Client: The target is an Lrp/AsnC family leucine-responsive transcriptional regulator from Pedobacter duraquae.

Target sequence: MITQSESTMSKKQEKLDQTDIDILNILQEDGSKTQKEIAGILRRPISGIYDRLKKLERLCGIDRYHIKLDRTKFQKSFDVQILVRLKNNDAGAISSFKTMIQDLPSIYECCRMSGSWDFVLKGNFKYVGELRQLIEHDFEKCPLIKRTAQLIILDKVEFSRPVSLDDIDGIGQDTNNFGPAYTRFYKPLTAN

Starting nanobody, numbered sequentially: EVQLQASGGGLVQAGGSLRLSCAASGSIRDFNIFAWYRQSPGKERELVAKSLIEYLEYADSVKGRFTISNDAAKNTVDLQMNSLKPEDTAVYYCNAYRFFSSPGYAPDYNVWGQGTQVTVSS

The two are predicted to dock like this:
Amino acid sequence: MITQSESTMSKKQEKLDQTDIDILNILQEDGSKTQKEIAGILRRPISGIYDRLKKLERLCGIDRYHIKLDRTKFQKSFDVQILVRLKNNDAGAISSFKTMIQDLPSIYECCRMSGSWDFVLKGNFKYVGELRQLIEHDFEKCPLIKRTAQLIILDKVEFSRPVSLDDIDGIGQDTNNFGPAYTRFYKPLTAN
Amino acid sequence: EVQLQASGGGLVQAGGSLRLSCAASGSIRDFNIFAWYRQSPGKERELVAKSLIEYLEYADSVKGRFTISNDAAKNTVDLQMNSLKPEDTAVYYCNAYRFFSSPGYAPDYNVWGQGTQVTVSS
Repeated sequence: MITQSESTMSKKQEKLDQTDIDILNILQEDGSKTQKEIAGILRRPISGIYDRLKKLERLCGIDRYHIKLDRTKFQKSFDVQILVRLKNNDAGAISSFKTMIQDLPSIYECCRMSGSWDFVLKGNFKYVGELRQLIEHDFEKCPLIKRTAQLIILDKVEFSRPVSLDDIDGIGQDTNNFGPAYTRFYKPLTAN
Repeated sequence: EVQLQASGGGLVQAGGSLRLSCAASGSIRDFNIFAWYRQSPGKERELVAKSLIEYLEYADSVKGRFTISNDAAKNTVDLQMNSLKPEDTAVYYCNAYRFFSSPGYAPDYNVWGQGTQVTVSS
């Protein structure tokens, strides 16, 4: 049994304070912010930001950094939602469908649904013929699939919604380290 | 061209067991559906067992007695047949199929093996 003091120290090392939360909120708004820029915003030494970033990568599931490309700048294509109803909803059928769909390079998302459809897939296609071939050759002939429907995505409205961090333990443990009112009334980086 | 070869048939007394094997000339990873069918004289070919990755399906007449399985070491799909009955007498065929092919379409996906005779004496 770990002693009380060792257990307390381990929990303390895994908790987030308000500075950690402030860093996460800055990065959720703009993941390209450098350590120097974060340090400037929070009015803290760069070395302190570096140490916290290493902690946050380990503790908070900051898994990867990715760039987001506008696919329309590179080649003409369109996105489709494909609704799928299986003939049989047992665990083996569900698992088998999930495995098989991962072999399709045009499909990039698969969500298990409640209601009258079992899955919603998202795919990207160059031509309508490519989509029709997938549906008629693969999906309609698949013994797991009862029926499908295809919804071509005509337009997207995209915006960022950060994860709410308001209920995280440890908020306020380091309230005296807050910089000026900026950190309490953080605004998006976009102009007013 | 991928070829399938079914083997393991023979004569067995009622209540006995046999294990059929379906070997592929290429990798069985090229397929995602494997099936065993059987055909008695004068009857149409019927499904016995089907494996689609983790989904297994059996004809009602063989449930609890037959088991389909993969043997990765041998590159085969097997049919274990227990508690055999004279009604199980038939030529058994294996079948492999692949759905969800990539662009650049691979060879024919619906491949049948030659049959193997199973005879169950009363």

Consultant: All structures and outcomes here are computed predictions, not measurements, and real binding may differ.

Client: What do Ile53→Phe, Tyr97→Ile and Phe100→Tyr do to the nanobody?

Consultant: The design is predicted to bind worse, with no reliable pose. In the starting binder, Phe100 of CDR3 rests against target Met100, Leu104 and Phe139, a greasy patch that may not welcome a hydroxyl. The other two mutations could also contribute.

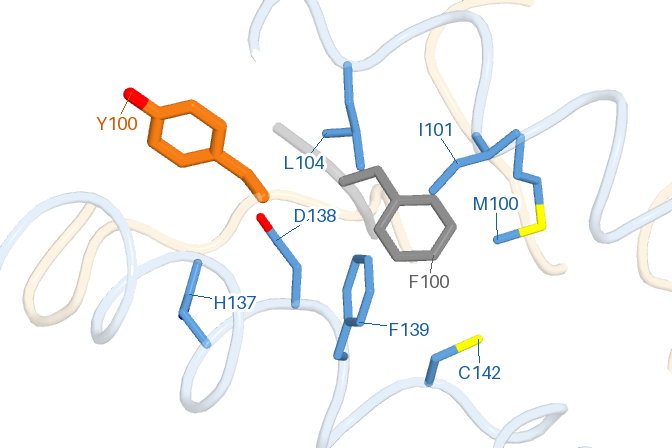
Phe100→Tyr overlaid on the earlier pose near target Met100, Leu104 and Phe139, with the old side chain gray, the new orange and the target blue. Throughout, dashed lines are the polar contacts of just the one model drawn; only those that persist from model to model count as bonds in the text.

Client: And Ile53→Pro, Phe100→His and Pro107→Glu?

Consultant: The modelled interaction gets weaker, and the pose is uncertain. Ile53 in CDR2 lies against target Ser96, Thr99 and Met100; proline could distort that loop, while histidine is more polar than Phe100. Their effects cannot be separated.

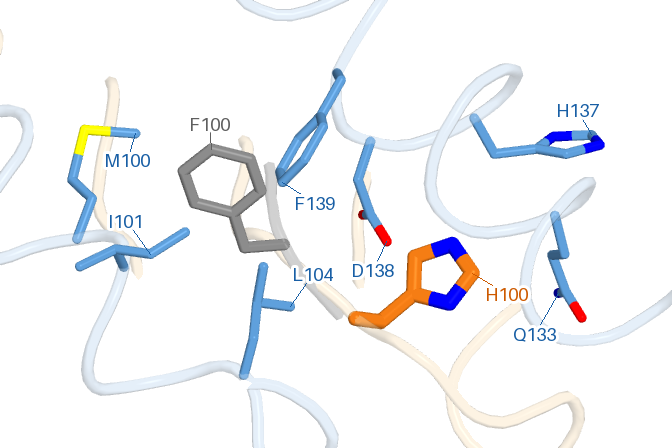
Phe100→His near target Met100, Leu104 and Asp138.

Client: What about Tyr55→Phe, Phe99→Tyr and Phe100→Met?

Consultant: Predicted binding is worse, without a dependable pose. All three positions touch the target: Tyr55 near its Asn88 and Ala93, Phe99 along its Lys141 to Pro143. Moving hydroxyls and removing the Phe100 ring may disturb several fits at once.

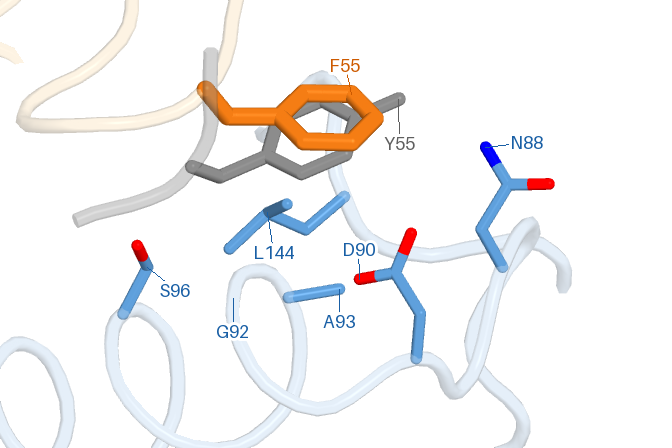
Tyr55→Phe near target Asn88, Ala93 and Leu144.

Client: How do Leu52→Gln and Ser101→Phe fare?

Consultant: They weaken the modelled interaction and leave its geometry unclear. Leu52 nestles against target Met100, Pro143 and Leu144, nonpolar company for an amide. Phenylalanine may also crowd the spot where the Ser101 backbone hydrogen-bonds to target Asp138.

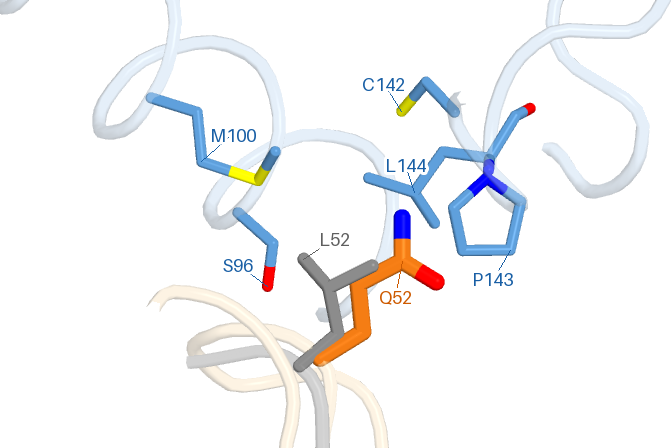
Leu52→Gln overlaid on the earlier pose near target Met100, Pro143 and Leu144.

Client: What happens with Pro103→Trp?

Consultant: It is predicted to bind better and becomes the current lead. Pro103 only grazes target Pro105, and tryptophan makes no consistent contact, so local packing does not explain this. The pose shifts, perhaps because CDR3 is freed from proline's constraint. Binder Lys50 and Tyr55 now reach target Pro143, while Leu52 leaves target Leu144.

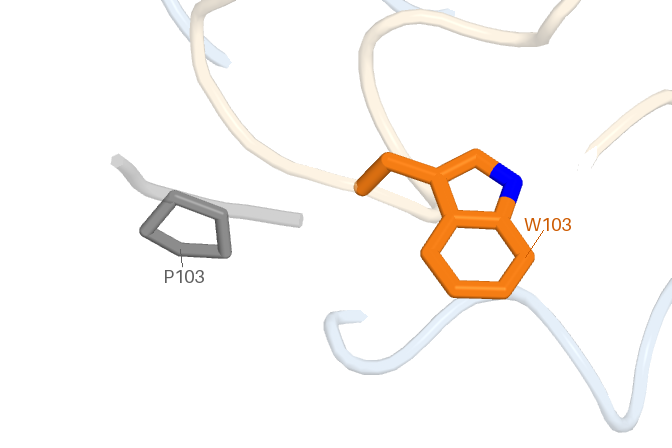
Pro103→Trp, with the old binder overlaid on the new pose and no target residue close enough to draw.

Client: What if we add Phe100→His, Ser101→Asn and Asn110→Asp?

Consultant: The modelled interaction gets much stronger, and this becomes the current lead. In the shifted pose Phe100 lies against target Gln133, and histidine adds hydrogen bonds to Gln133 and Asp138. These polar surroundings may suit it better than the starting patch.

Ser101 bonds only to target Asp138; the longer asparagine keeps the backbone bond, hydrogen-bonds to target Ser106 and touches Leu104 and Leu134. Asp110 gains a salt bridge to target Lys141, and binder Glu57 gains one to target Lys87. No single mutation can take the credit.

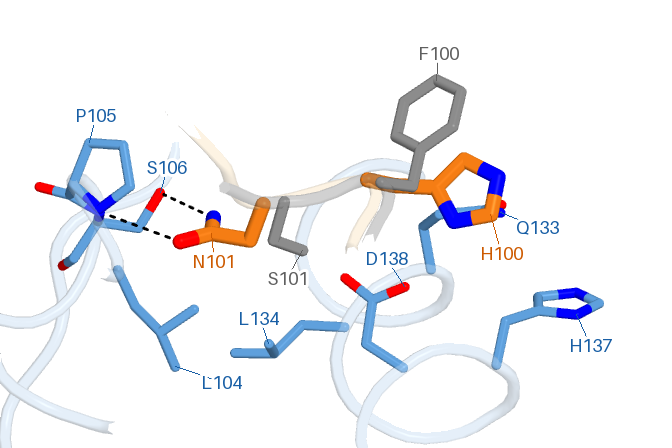
Ser101→Asn and Phe100→His near target Ser106, Gln133 and Asp138.

Client: Does Ile53→Leu matter?

Consultant: Predicted binding is about the same, so Ile53 stays. Both side chains cover target Ser96, Thr99 and Met100, suggesting that either branching pattern fits.

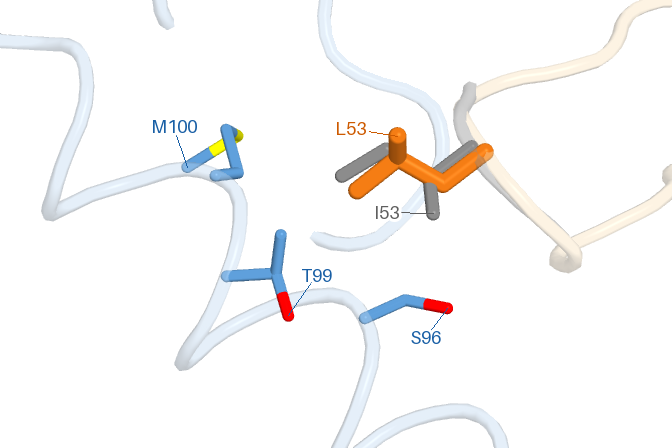
Ile53→Leu beside target Ser96, Thr99 and Met100.

Client: And Asp30→Ser with Asp108→Ser?

Consultant: This design is predicted to bind better and takes over as the current lead. Neither position, in CDR1 and CDR3 respectively, holds a lasting target contact before or after. Removing two negative charges might help near acidic target residues, but the contacts offer no explanation.

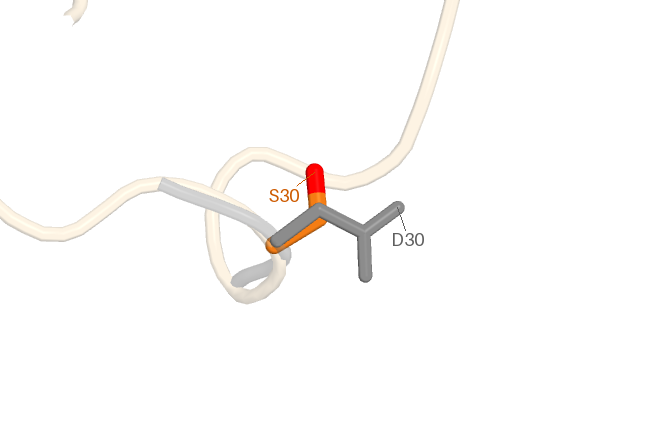
Asp30→Ser, with no target residue close enough to draw.

Client: What comes of Ile33→Val, Leu52→Val and Tyr55→Trp?

Consultant: A much weaker modelled interaction, with no trustworthy pose. All three original residues touch target Pro143. The shorter valines may leave gaps around its ring, and tryptophan gives up the tyrosine hydroxyl near target Asn88.

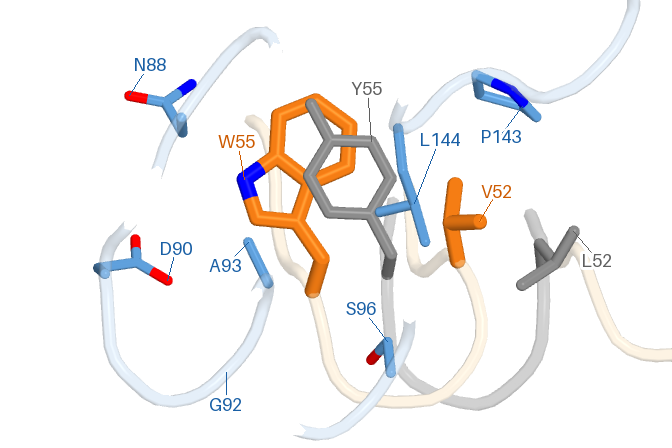
Tyr55→Trp and Leu52→Val near target Asn88, Pro143 and Leu144.

Client: How about Phe99→His alone?

Consultant: It is predicted to bind far worse, and no clear pose emerges. In the current lead, Phe99 sits against target Met100, Leu104 and Asp138, where Phe100 sat at the start. A smaller, polar ring probably covers the two hydrophobic residues poorly.

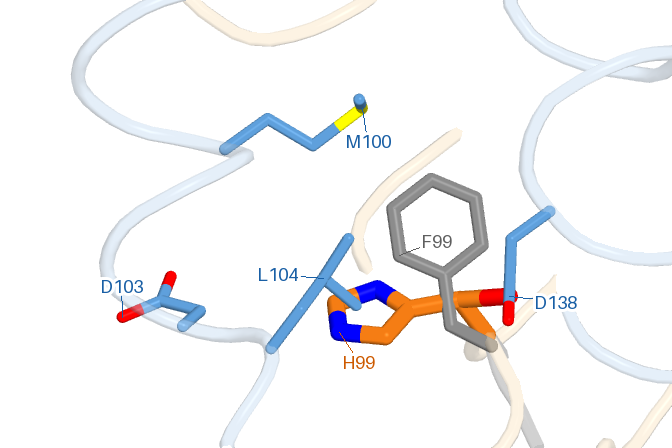
Phe99→His near target Met100, Leu104 and Asp138.

Client: And Ser102→Met?

Consultant: The modelled interaction weakens sharply. Serine just brushes target Pro105, whereas methionine reaches target Ser106, Phe125 and Glu130. However, binder His100 loses a hydrogen bond to target Asp138, and Asn101 loses touch with target Leu104. The added bulk seems to unsettle its neighbours.

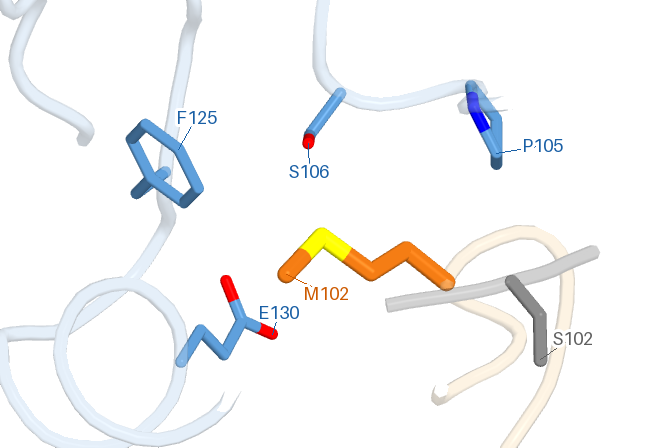
Ser102→Met near target Ser106, Phe125 and Glu130, with the old binder overlaid on the new pose.

Client: What do Ile33→Ser, Ile53→Gln and Glu57→Gly do?

Consultant: Predicted binding is much worse, with an unresolved pose. Polar side chains replace the isoleucines against target Pro143 and Met100, and glycine cannot make the salt bridge to target Lys87. Any of these could be costly.

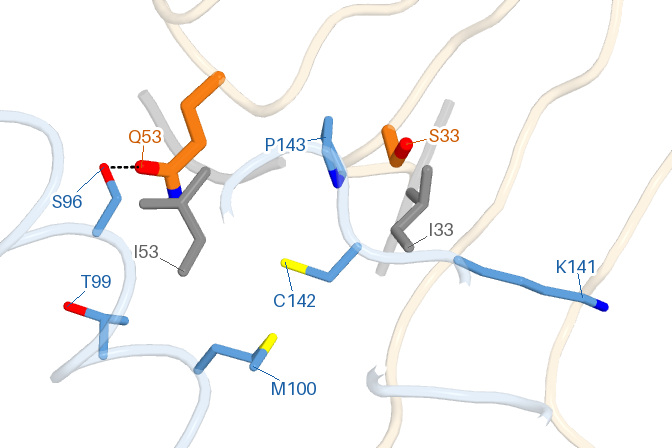
Ile53→Gln and Ile33→Ser near target Thr99, Met100 and Pro143.

Client: What about Ile53→Val, Tyr55→Phe and Asn101→Tyr?

Consultant: Together they make the modelled interaction far weaker. Valine falls short of target Met100. Phenylalanine keeps the packing and gains a backbone bond to target Ser96, but loses the hydrogen bond to target Asn88. Tyr101 contacts target Asp103 and Pro105, abandoning the asparagine's bonds to Ser106 and Asp138. The losses apparently outweigh the gains.

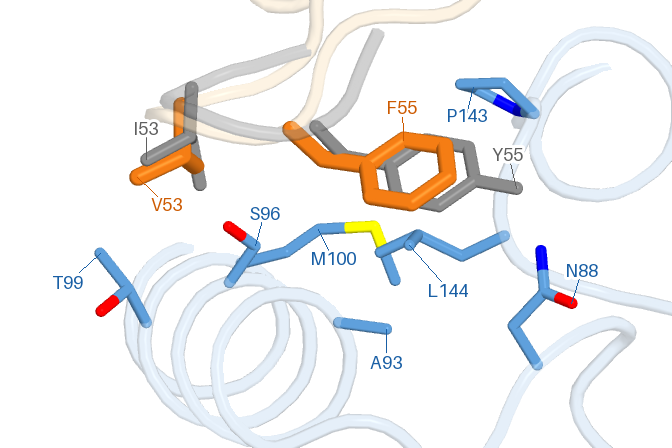
Tyr55→Phe and Ile53→Val near target Asn88, Ser96 and Met100.

Client: How does Leu52→Ile fare?

Consultant: The design is predicted to bind much worse and has no convincing pose. Leu52 fits against target Met100 and Pro143. Isoleucine is equally large and similarly greasy but branches nearer the backbone, so shape probably matters here.

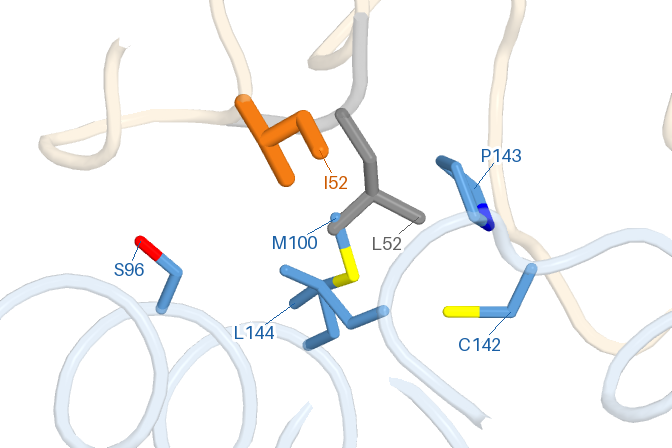
Leu52→Ile near target Met100, Pro143 and Leu144.

Client: And Lys50→Tyr, Glu54→Ser and Tyr55→His?

Consultant: The modelled interaction gets much weaker, and the placement is doubtful. Lys50 hydrogen-bonds to the backbone of target Lys141, which a rigid ring may not manage. Histidine may fall short of target Asn88 and cover Leu144 less well. Glu54 hardly meets the target.

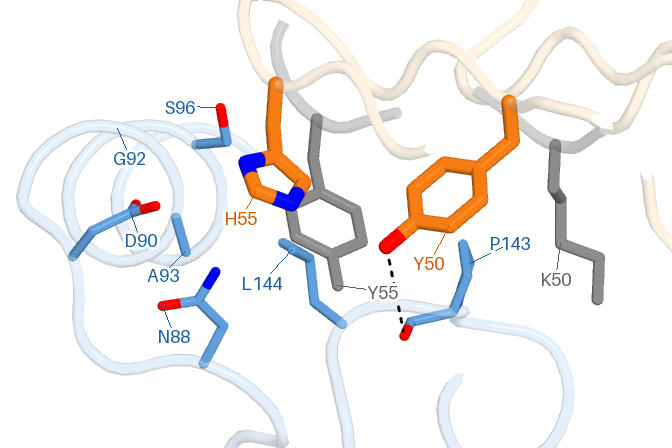
Tyr55→His and Lys50→Tyr near target Asn88, Pro143 and Leu144.

Client: What happens with Tyr97→Trp and His100→Tyr?

Consultant: Predicted binding is far worse. Tryptophan retains the hydrogen bond from position 97 to target Asp138, but Tyr100 loses histidine's side-chain bond to it and extends to target Glu130. Binder Asn101 also loses its bonds to target Ser106, suggesting that the larger rings displace the loop.

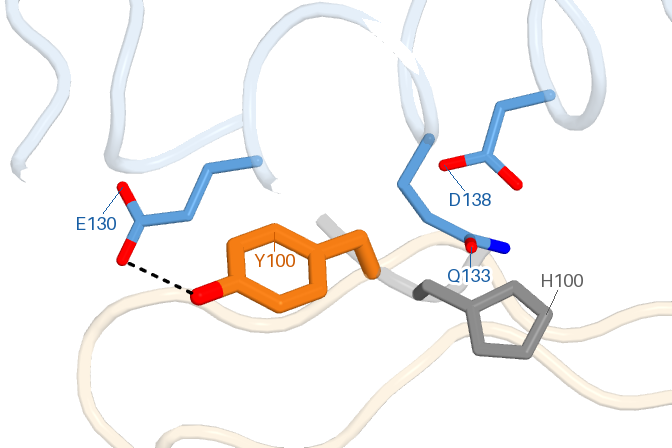
His100→Tyr near target Glu130, Gln133 and Asp138.

Client: Which design is best overall?

Consultant: The one carrying Asp30→Ser, Phe100→His, Ser101→Asn, Pro103→Trp, Asp108→Ser and Asn110→Asp. It is predicted to bind far better than the start, with a confidently modelled interface.

Final sequence: EVQLQASGGGLVQAGGSLRLSCAASGSIRSFNIFAWYRQSPGKERELVAKSLIEYLEYADSVKGRFTISNDAAKNTVDLQMNSLKPEDTAVYYCNAYRFHNSWGYAPSYDVWGQGTQVTVSS

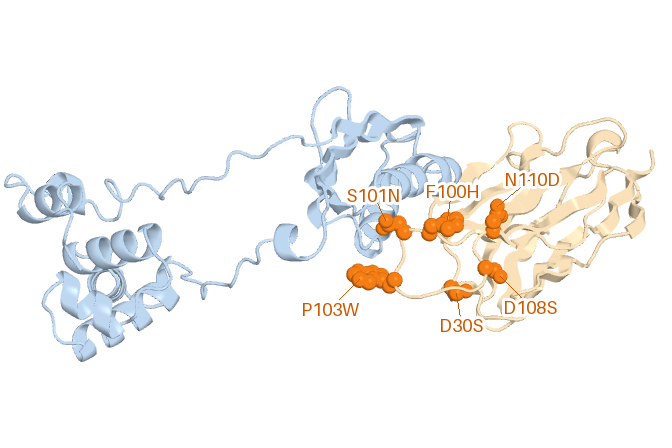
The final complex, with the target pale blue, the binder pale orange and side chains that differ from the start as orange spheres.

Client: So what does this target want from a binder?

Consultant: The predictions favor hydrophobic cover for target Met100, Leu104 and Pro143, supplied by binder Ile33, Leu52, Phe99 and isoleucine or leucine at 53. Around that they favor polar partners: binder Tyr55 for target Asn88, Lys50 for the Lys141 backbone, Tyr97 and His100 for Asp138, and Asn101 for Ser106. Binder Glu57 and Asp110 pair with target Lys87 and Lys141. Trp103, which ends up against target Pro105, and the two new serines are also favored, for less clear reasons.

They disfavor isoleucine at 52, histidine at 99 and methionine at 102, each tested alone. Combined mutations also argue, less directly, against shrinking the hydrophobic side chains, making them polar or crowding the CDR3 hydrogen bonds.